# A minibinder against an NAD(P)H-dependent oxidoreductase

The target, an NAD(P)H-dependent oxidoreductase from Alphaproteobacteria: MGKVLVLYAHPNPNQSKINRHMALAGNALDHVQVRDLYESYPDFHVDAAAEQKSLKEAQVVVFQFPIYWFNAPSIIREWQDTVLSRGFAFGPGGTALQGKRFMLAVTTGGGKPSYAEGQPHGAPIEDYLRTFEQTARFCGMNLLEPFIVQGVGSMTAKDVDDTLEAYKTRLSMIARETS

The starting binder, 75 residues long: MSEELRYLWERIRKLRAAVALYAPDDPDLAAQVERAMELAAQNRIEEGTRLVVEVARPVFRRGRRLFFPRPPDAA

Predicted structure:
Amino acid sequence: MGKVLVLYAHPNPNQSKINRHMALAGNALDHVQVRDLYESYPDFHVDAAAEQKSLKEAQVVVFQFPIYWFNAPSIIREWQDTVLSRGFAFGPGGTALQGKRFMLAVTTGGGKPSYAEGQPHGAPIEDYLRTFEQTARFCGMNLLEPFIVQGVGSMTAKDVDDTLEAYKTRLSMIARETS
Amino acid sequence: MSEELRYLWERIRKLRAAVALYAPDDPDLAAQVERAMELAAQNRIEEGTRLVVEVARPVFRRGRRLFFPRPPDAA
Repeated sequence: MGKVLVLYAHPNPNQSKINRHMALAGNALDHVQVRDLYESYPDFHVDAAAEQKSLKEAQVVVFQFPIYWFNAPSIIREWQDTVLSRGFAFGPGGTALQGKRFMLAVTTGGGKPSYAEGQPHGAPIEDYLRTFEQTARFCGMNLLEPFIVQGVGSMTAKDVDDTLEAYKTRLSMIARETS
Repeated sequence: MSEELRYLWERIRKLRAAVALYAPDDPDLAAQVERAMELAAQNRIEEGTRLVVEVARPVFRRGRRLFFPRPPDAA
């Protein structure tokens, strides 16, 4: 079983209907480590050495976050700027991430119909994921299909349960396929 | 000074400034910053880091609430 590192970023987790529960469900799995970035770095003082050590030990890296302004919460950007350094993630000698697998796990309040041309959220959700995917490719990682949860604002309790089971299954499959 | 100890002191300085800015009338938070400084002075890095993080959560959460309201469509 390969080690899956989930980098979880929700600035207000008690206000999350689904994202906090996805992080809890992932952290309960063997071979999955969830790092809560806002809990670790409430001051945005990201420890690059500690994060790079965790990355070296992982075979799969997951960014898990709610879409904020059609992007990620700000700690994800700070993490990228601080941790993905020349000589580690890219550039001469920067091969530490090569061959690792990368997955996005994202949530939106609005449903899929709102994420379309001519609709309030402008485009399919996949269009807003492309910069994260390109960053991962640039660092030499192999992309996995994203885990996308839309319409959280209208989810029933059963919808939530089904989503959490799907997420646990997805992470377990990734851990098995990587080892 | 070790790299880890220097890093802890940087976080303490930032926390002290944040307490002064976002929680100026909270003596318990101020006392906890002083305790973190004591732990760092004793080279008790792991304990100091845990305390800094515990104190930083409510302090920086107040700062975010005051100046960075929740964006639309967050879930």

Binder helices 1 and 3 face a stretch of the target where acidic E39 and D43 lie beside P42 and H45. The binder's tail continues past target N12 and Q15 toward the aromatic pair Y68 and W69 and the loop around G109. All structures and outcomes here are computed, and none has been measured.

Mutations always refer to the binder, and each mutant is compared with its parent, the best design so far.

## Helix 3 and its neighbours

What does R65E do near the end of helix 3?

Prediction: Computed binding goes up. Binder R65 has no stable partner on the target, and E65 only grazes target N12, so direct contact explains little. Elsewhere, binder R64 settles against target P11 and binder D73 gains a hydrogen bond to target H121, while binder R11 loses its bond to the target S40 backbone. Less positive charge on this arginine-rich helix may help. R65E is carried forward.

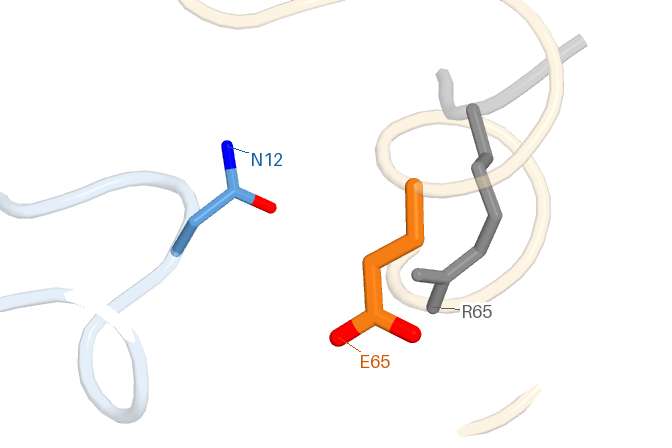
R65E beside target N12, with the old side chain gray, the new one orange and target residues blue. The close-ups each come from a single predicted structure, whose polar contacts are dashed; the text goes by what most predictions agree on, which may be fewer bonds.

How does R64E/D73T fare?

Prediction: It scores far below the parent, with no reliable placement on the target. In the parent, R64 hydrogen-bonds to the target P11 backbone, and D73 to target G109, G110, Y115 and H121. Glutamate cannot donate arginine's hydrogen bond, and threonine lacks aspartate's carboxylate, so either change could be responsible.

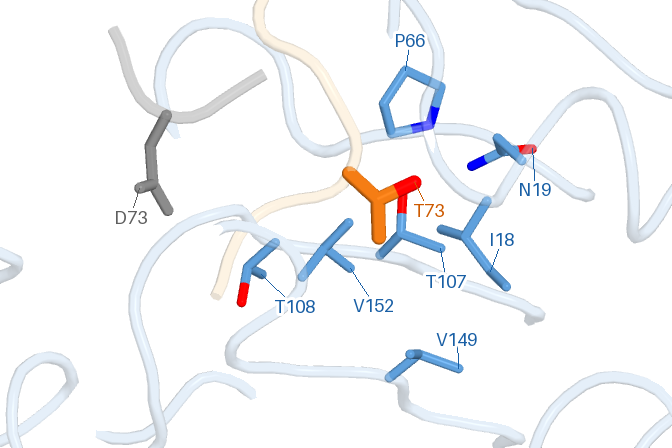
D73T laid onto the parent's pose, near target I18, N19, P66, T107, T108 and V152.

What about V53T/R57H, further back along helix 3?

Prediction: Computed binding drops sharply, and the binder's position becomes uncertain. Both original residues rest on target P42, and R57 also forms a salt bridge and a backbone hydrogen bond with target E39. Threonine adds polarity to a nonpolar contact, while histidine is shorter than arginine and mostly neutral. Their effects cannot be separated here.

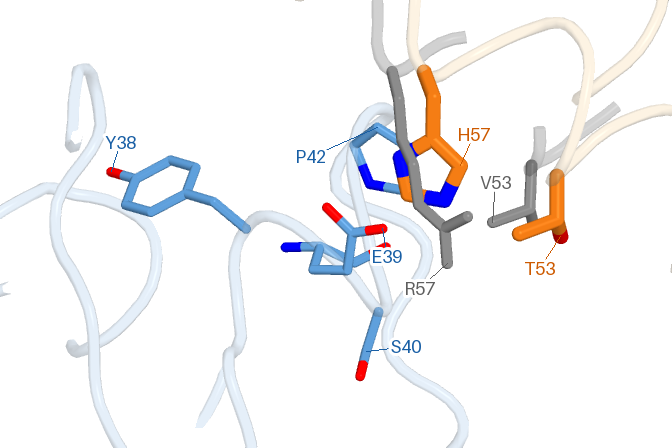
V53T/R57H with target Y38, E39, S40 and P42.

What follows from R64V alone?

Prediction: The mutant underperforms badly in silico and finds no dependable pose. Besides bonding to the target backbone, R64 lies against target P11 and Y38. Valine probably lacks the reach for this surface, and its side chain cannot hydrogen-bond.

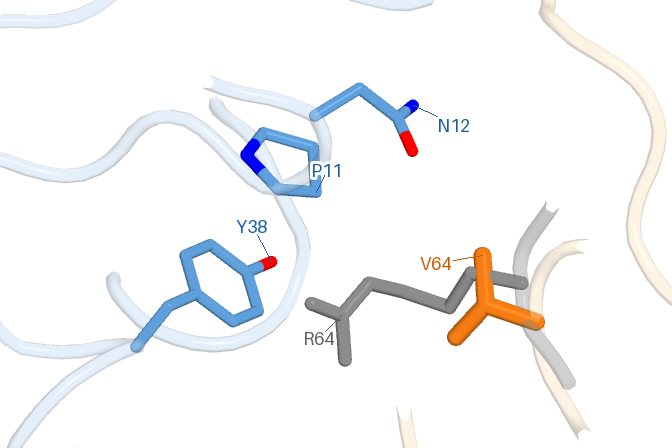
R64V with target P11, N12 and Y38.

## Helix 1, the acidic patch and the tail

Where does R11H/A74H land?

Prediction: Far below the parent, with no trustworthy bound arrangement. Binder R11 normally pairs with target D43 and leans on target H45, while binder A74 meets target Y68. A lost salt bridge or a crowded tail could each account for this.

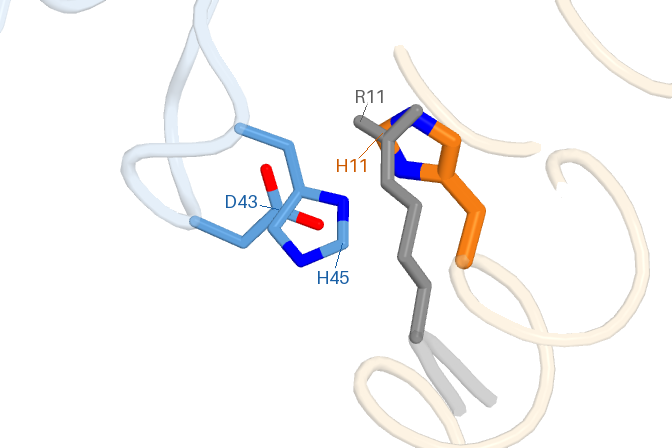
R11H with target D43 and H45.

Suppose both terminal alanines grow, as in A74M/A75V?

Prediction: Computed binding is essentially unchanged. Position 74 trades target Y68 for G109. Binder A75 bonds through its backbone to target S16 and touches target T108 and V152, whereas V75 merely brushes target H121. The tail seems able to rearrange without net benefit, and the parent stays.

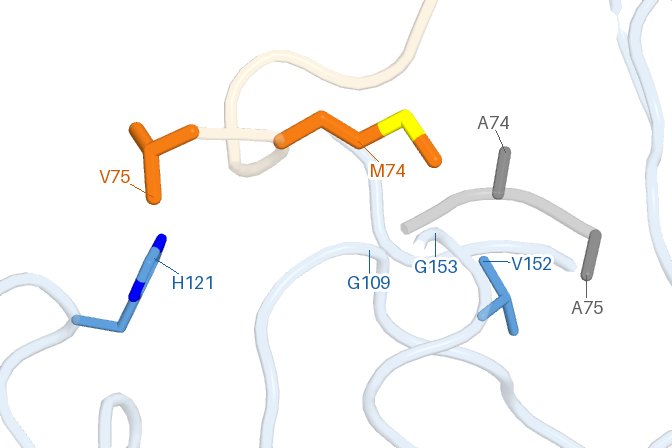
A74M/A75V with target G109, H121, V152 and G153, the old binder laid onto the new pose.

How does R11H/R57Q compare?

Prediction: It falls far below the parent, and no pose can be assigned with confidence. The parent's arginines form salt bridges with target D43 and E39, respectively. Both replacements are polar but largely uncharged, which suggests that polarity alone is insufficient at one or both positions.

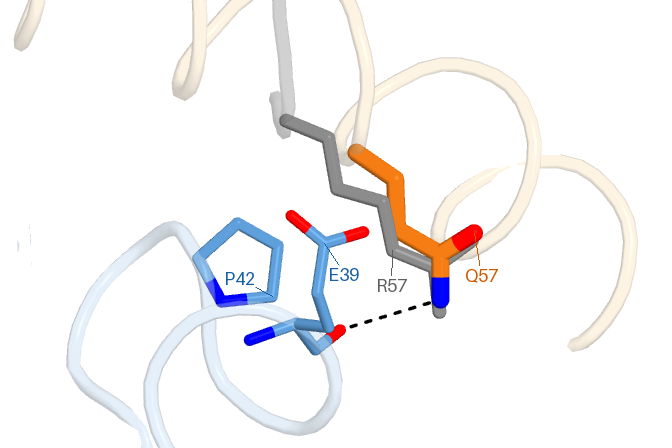
R57Q with target E39 and P42.

What happens with Y7T/R70P?

Prediction: This mutant outperforms the parent in silico. Binder Y7 scarcely reaches target H45, but T7 sits against it. Binder R70 skims target Q15 and Y68, whereas P70 rests on target N12 and Q15. Proline may also stiffen the tail usefully, though neither mutation can be credited alone. Both join R65E in the new parent.

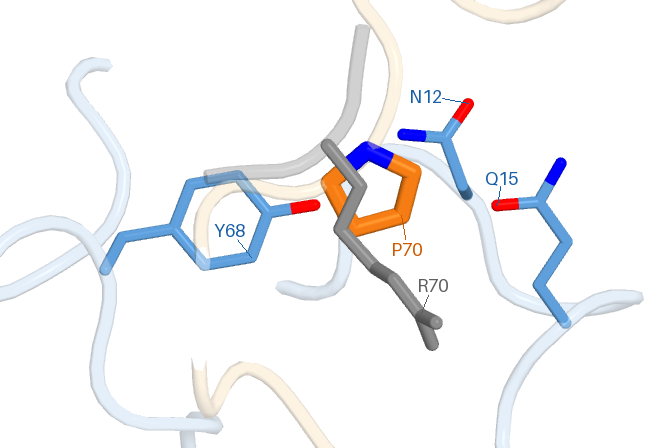
R70P with target N12, Q15 and Y68.

## Around target P11 and H45

What does R64V do in this new parent?

Prediction: Computed binding goes down. This time a pose is available, and V64 gives up target P11 and Y38 for a faint touch on N12. Binder R61 also loses its salt bridge to target E39 and meets target P13, while binder P70 leaves target N12. The disturbance apparently spreads beyond the mutated residue.

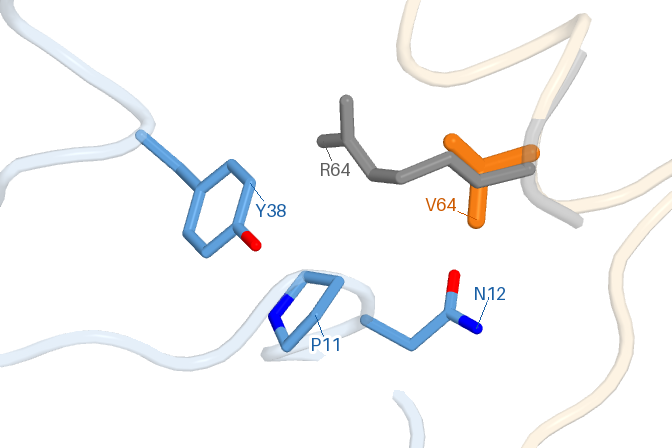
R64V near target P11, N12 and Y38.

And if rings replace arginines, in R11H/R64W?

Prediction: The mutant scores far below the parent. W64 covers target P11, Y38 and F44 and bonds through its backbone to target N12, but lacks arginine's hydrogen bond to P11. H11 hydrogen-bonds to target H45 but has no salt bridge to target D43. The new contacts seem not to repay the lost ones, although each mutation's share is unknown.

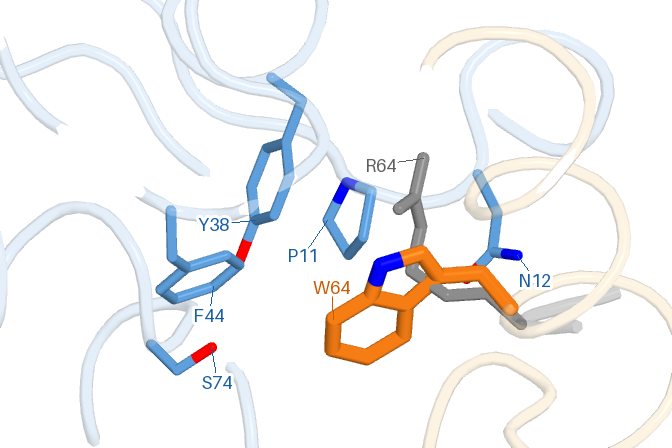
R64W with target P11, N12, Y38, F44 and S74.

What is the effect of R11A by itself?

Prediction: Computed binding falls steeply. Alanine hardly reaches target D43 or H45, giving up both the salt bridge and the contact with the histidine. This isolates position 11 and suggests that arginine's charge, length or both matter, consistent with every mutant containing R11H.

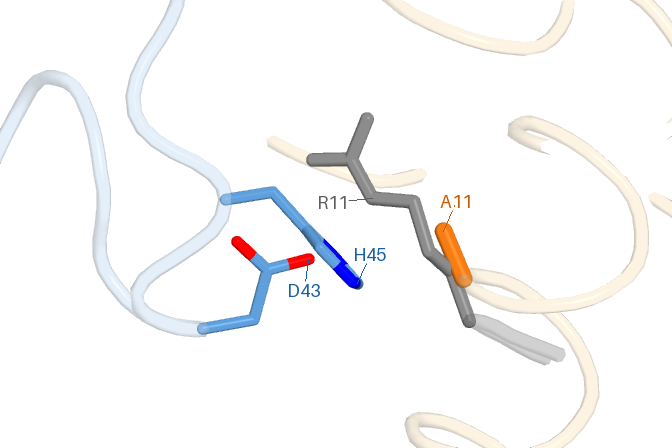
R11A with target D43 and H45.

One helical turn away, what does T7V change?

Prediction: The mutant scores about level with the parent. Threonine and valine have similar branched shapes and both lie against target H45, so the hydroxyl appears dispensable. T7 is retained.

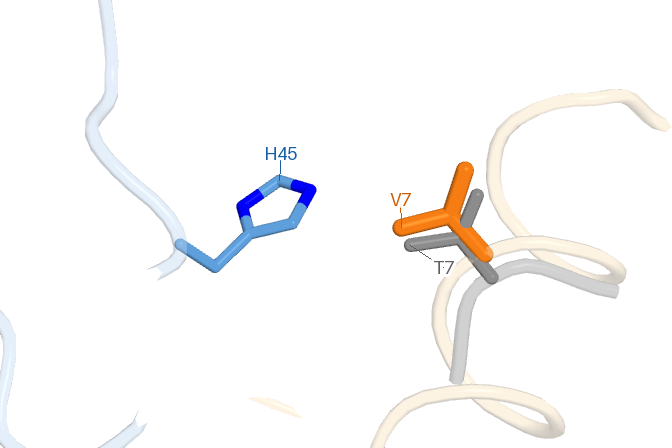
T7V beside target H45.

## The tail and the aromatic loop

How does V53L/A75V perform?

Prediction: It underperforms in silico. L53 keeps the contact with target P42. V75 exchanges the hydrogen bond to target S16 for backbone bonds with target K17 and I18, and nestles among target T107, T108, G109 and V152. Binder P70 loses target N12. The contacts do not readily explain the decline, since the tip of the tail looks more engaged.

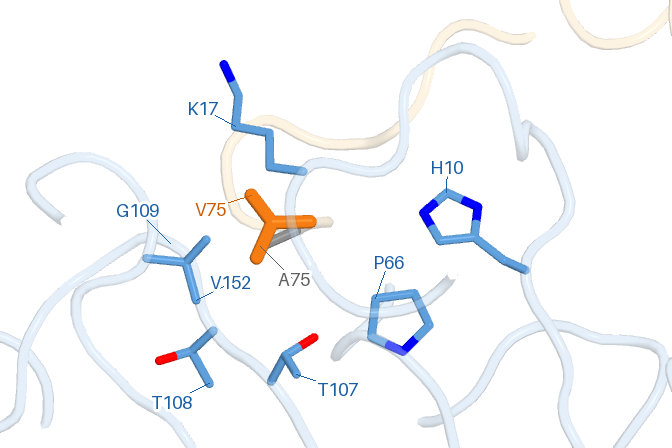
A75V among target K17, T107, T108, G109 and V152.

What comes of P72D/A75I?

Prediction: Computed binding goes down, and the pose shifts. Binder P72 lies on target W69, whereas D72 hydrogen-bonds to target Y68 and G109. I75 leaves alanine's site for target W69, F70, G110, Y115 and H121. Binder P70 moves from target N12 and Q15 to W69, and binder P71 loses target Y68. Together the mutations may push the tail onto a less favorable path.

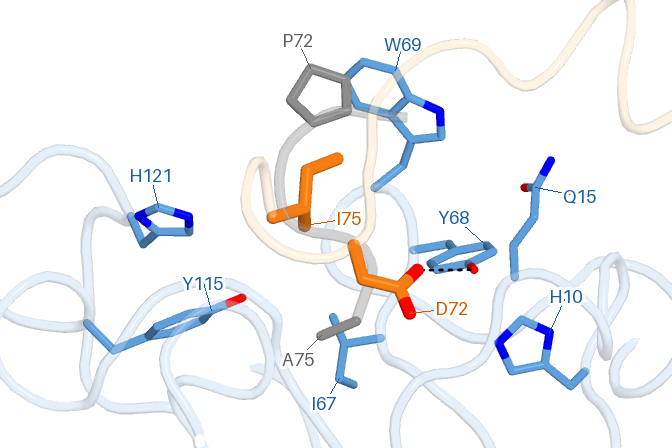
P72D/A75I with target Q15, Y68, W69, Y115 and H121, the old binder laid onto the new pose.

What does P71F bring to this aromatic surface?

Prediction: Computed binding holds roughly steady. F71 keeps target Y68 and W69 and adds target F70, but binder P70, P72 and D73 lose packing against target N12, W69 and Y115, respectively. Gains and losses may cancel, and the parent is kept.

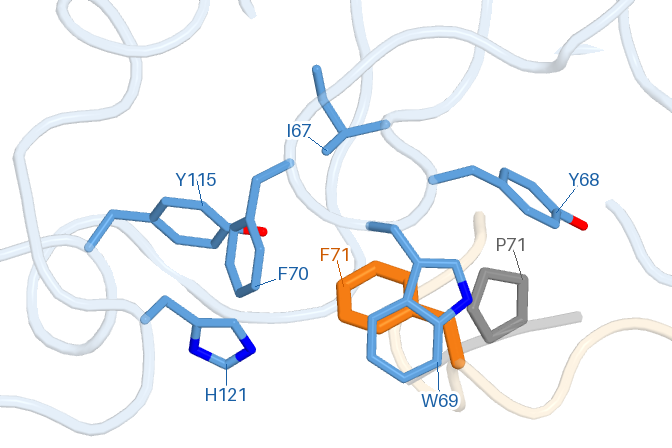
P71F with target I67, Y68, W69, F70, Y115 and H121.

## The whole interface

The best design carries Y7T/R65E/R70P. It scores far above the start, and its interface is predicted with confidence.

Its sequence: MSEELRTLWERIRKLRAAVALYAPDDPDLAAQVERAMELAAQNRIEEGTRLVVEVARPVFRRGRELFFPPPPDAA

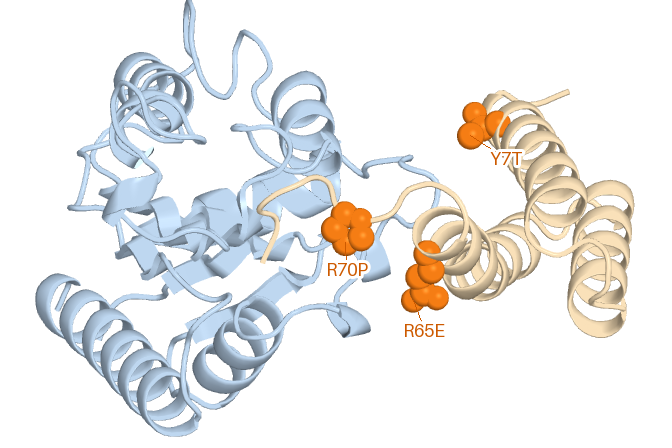
The final complex, with the target pale blue, the binder pale orange and the Y7T/R65E/R70P side chains as orange spheres.

The predictions favor long, positively charged side chains on the helices. The clearest cases are binder R11, against target D43 and H45, and binder R64, against target P11 and Y38. Binder R57 at target E39 fits the pattern, though it is changed only in double mutants. Nonpolar binder V53, A56 and F60 surround target P42, and either threonine or valine at binder position 7 suits target H45. At peripheral binder position 65, glutamate is preferred to arginine.

In the tail, the favored design lays prolines 70 to 72 along target N12, Q15, Y68 and W69, hydrogen-bonds D73 around target G109, and ends in small alanines. The predictions argue against shortening or neutralizing the arginines at 11, 57 and 64, and against enlarging the tail merely to add contacts: mutants with bulkier tail residues at best match their parent.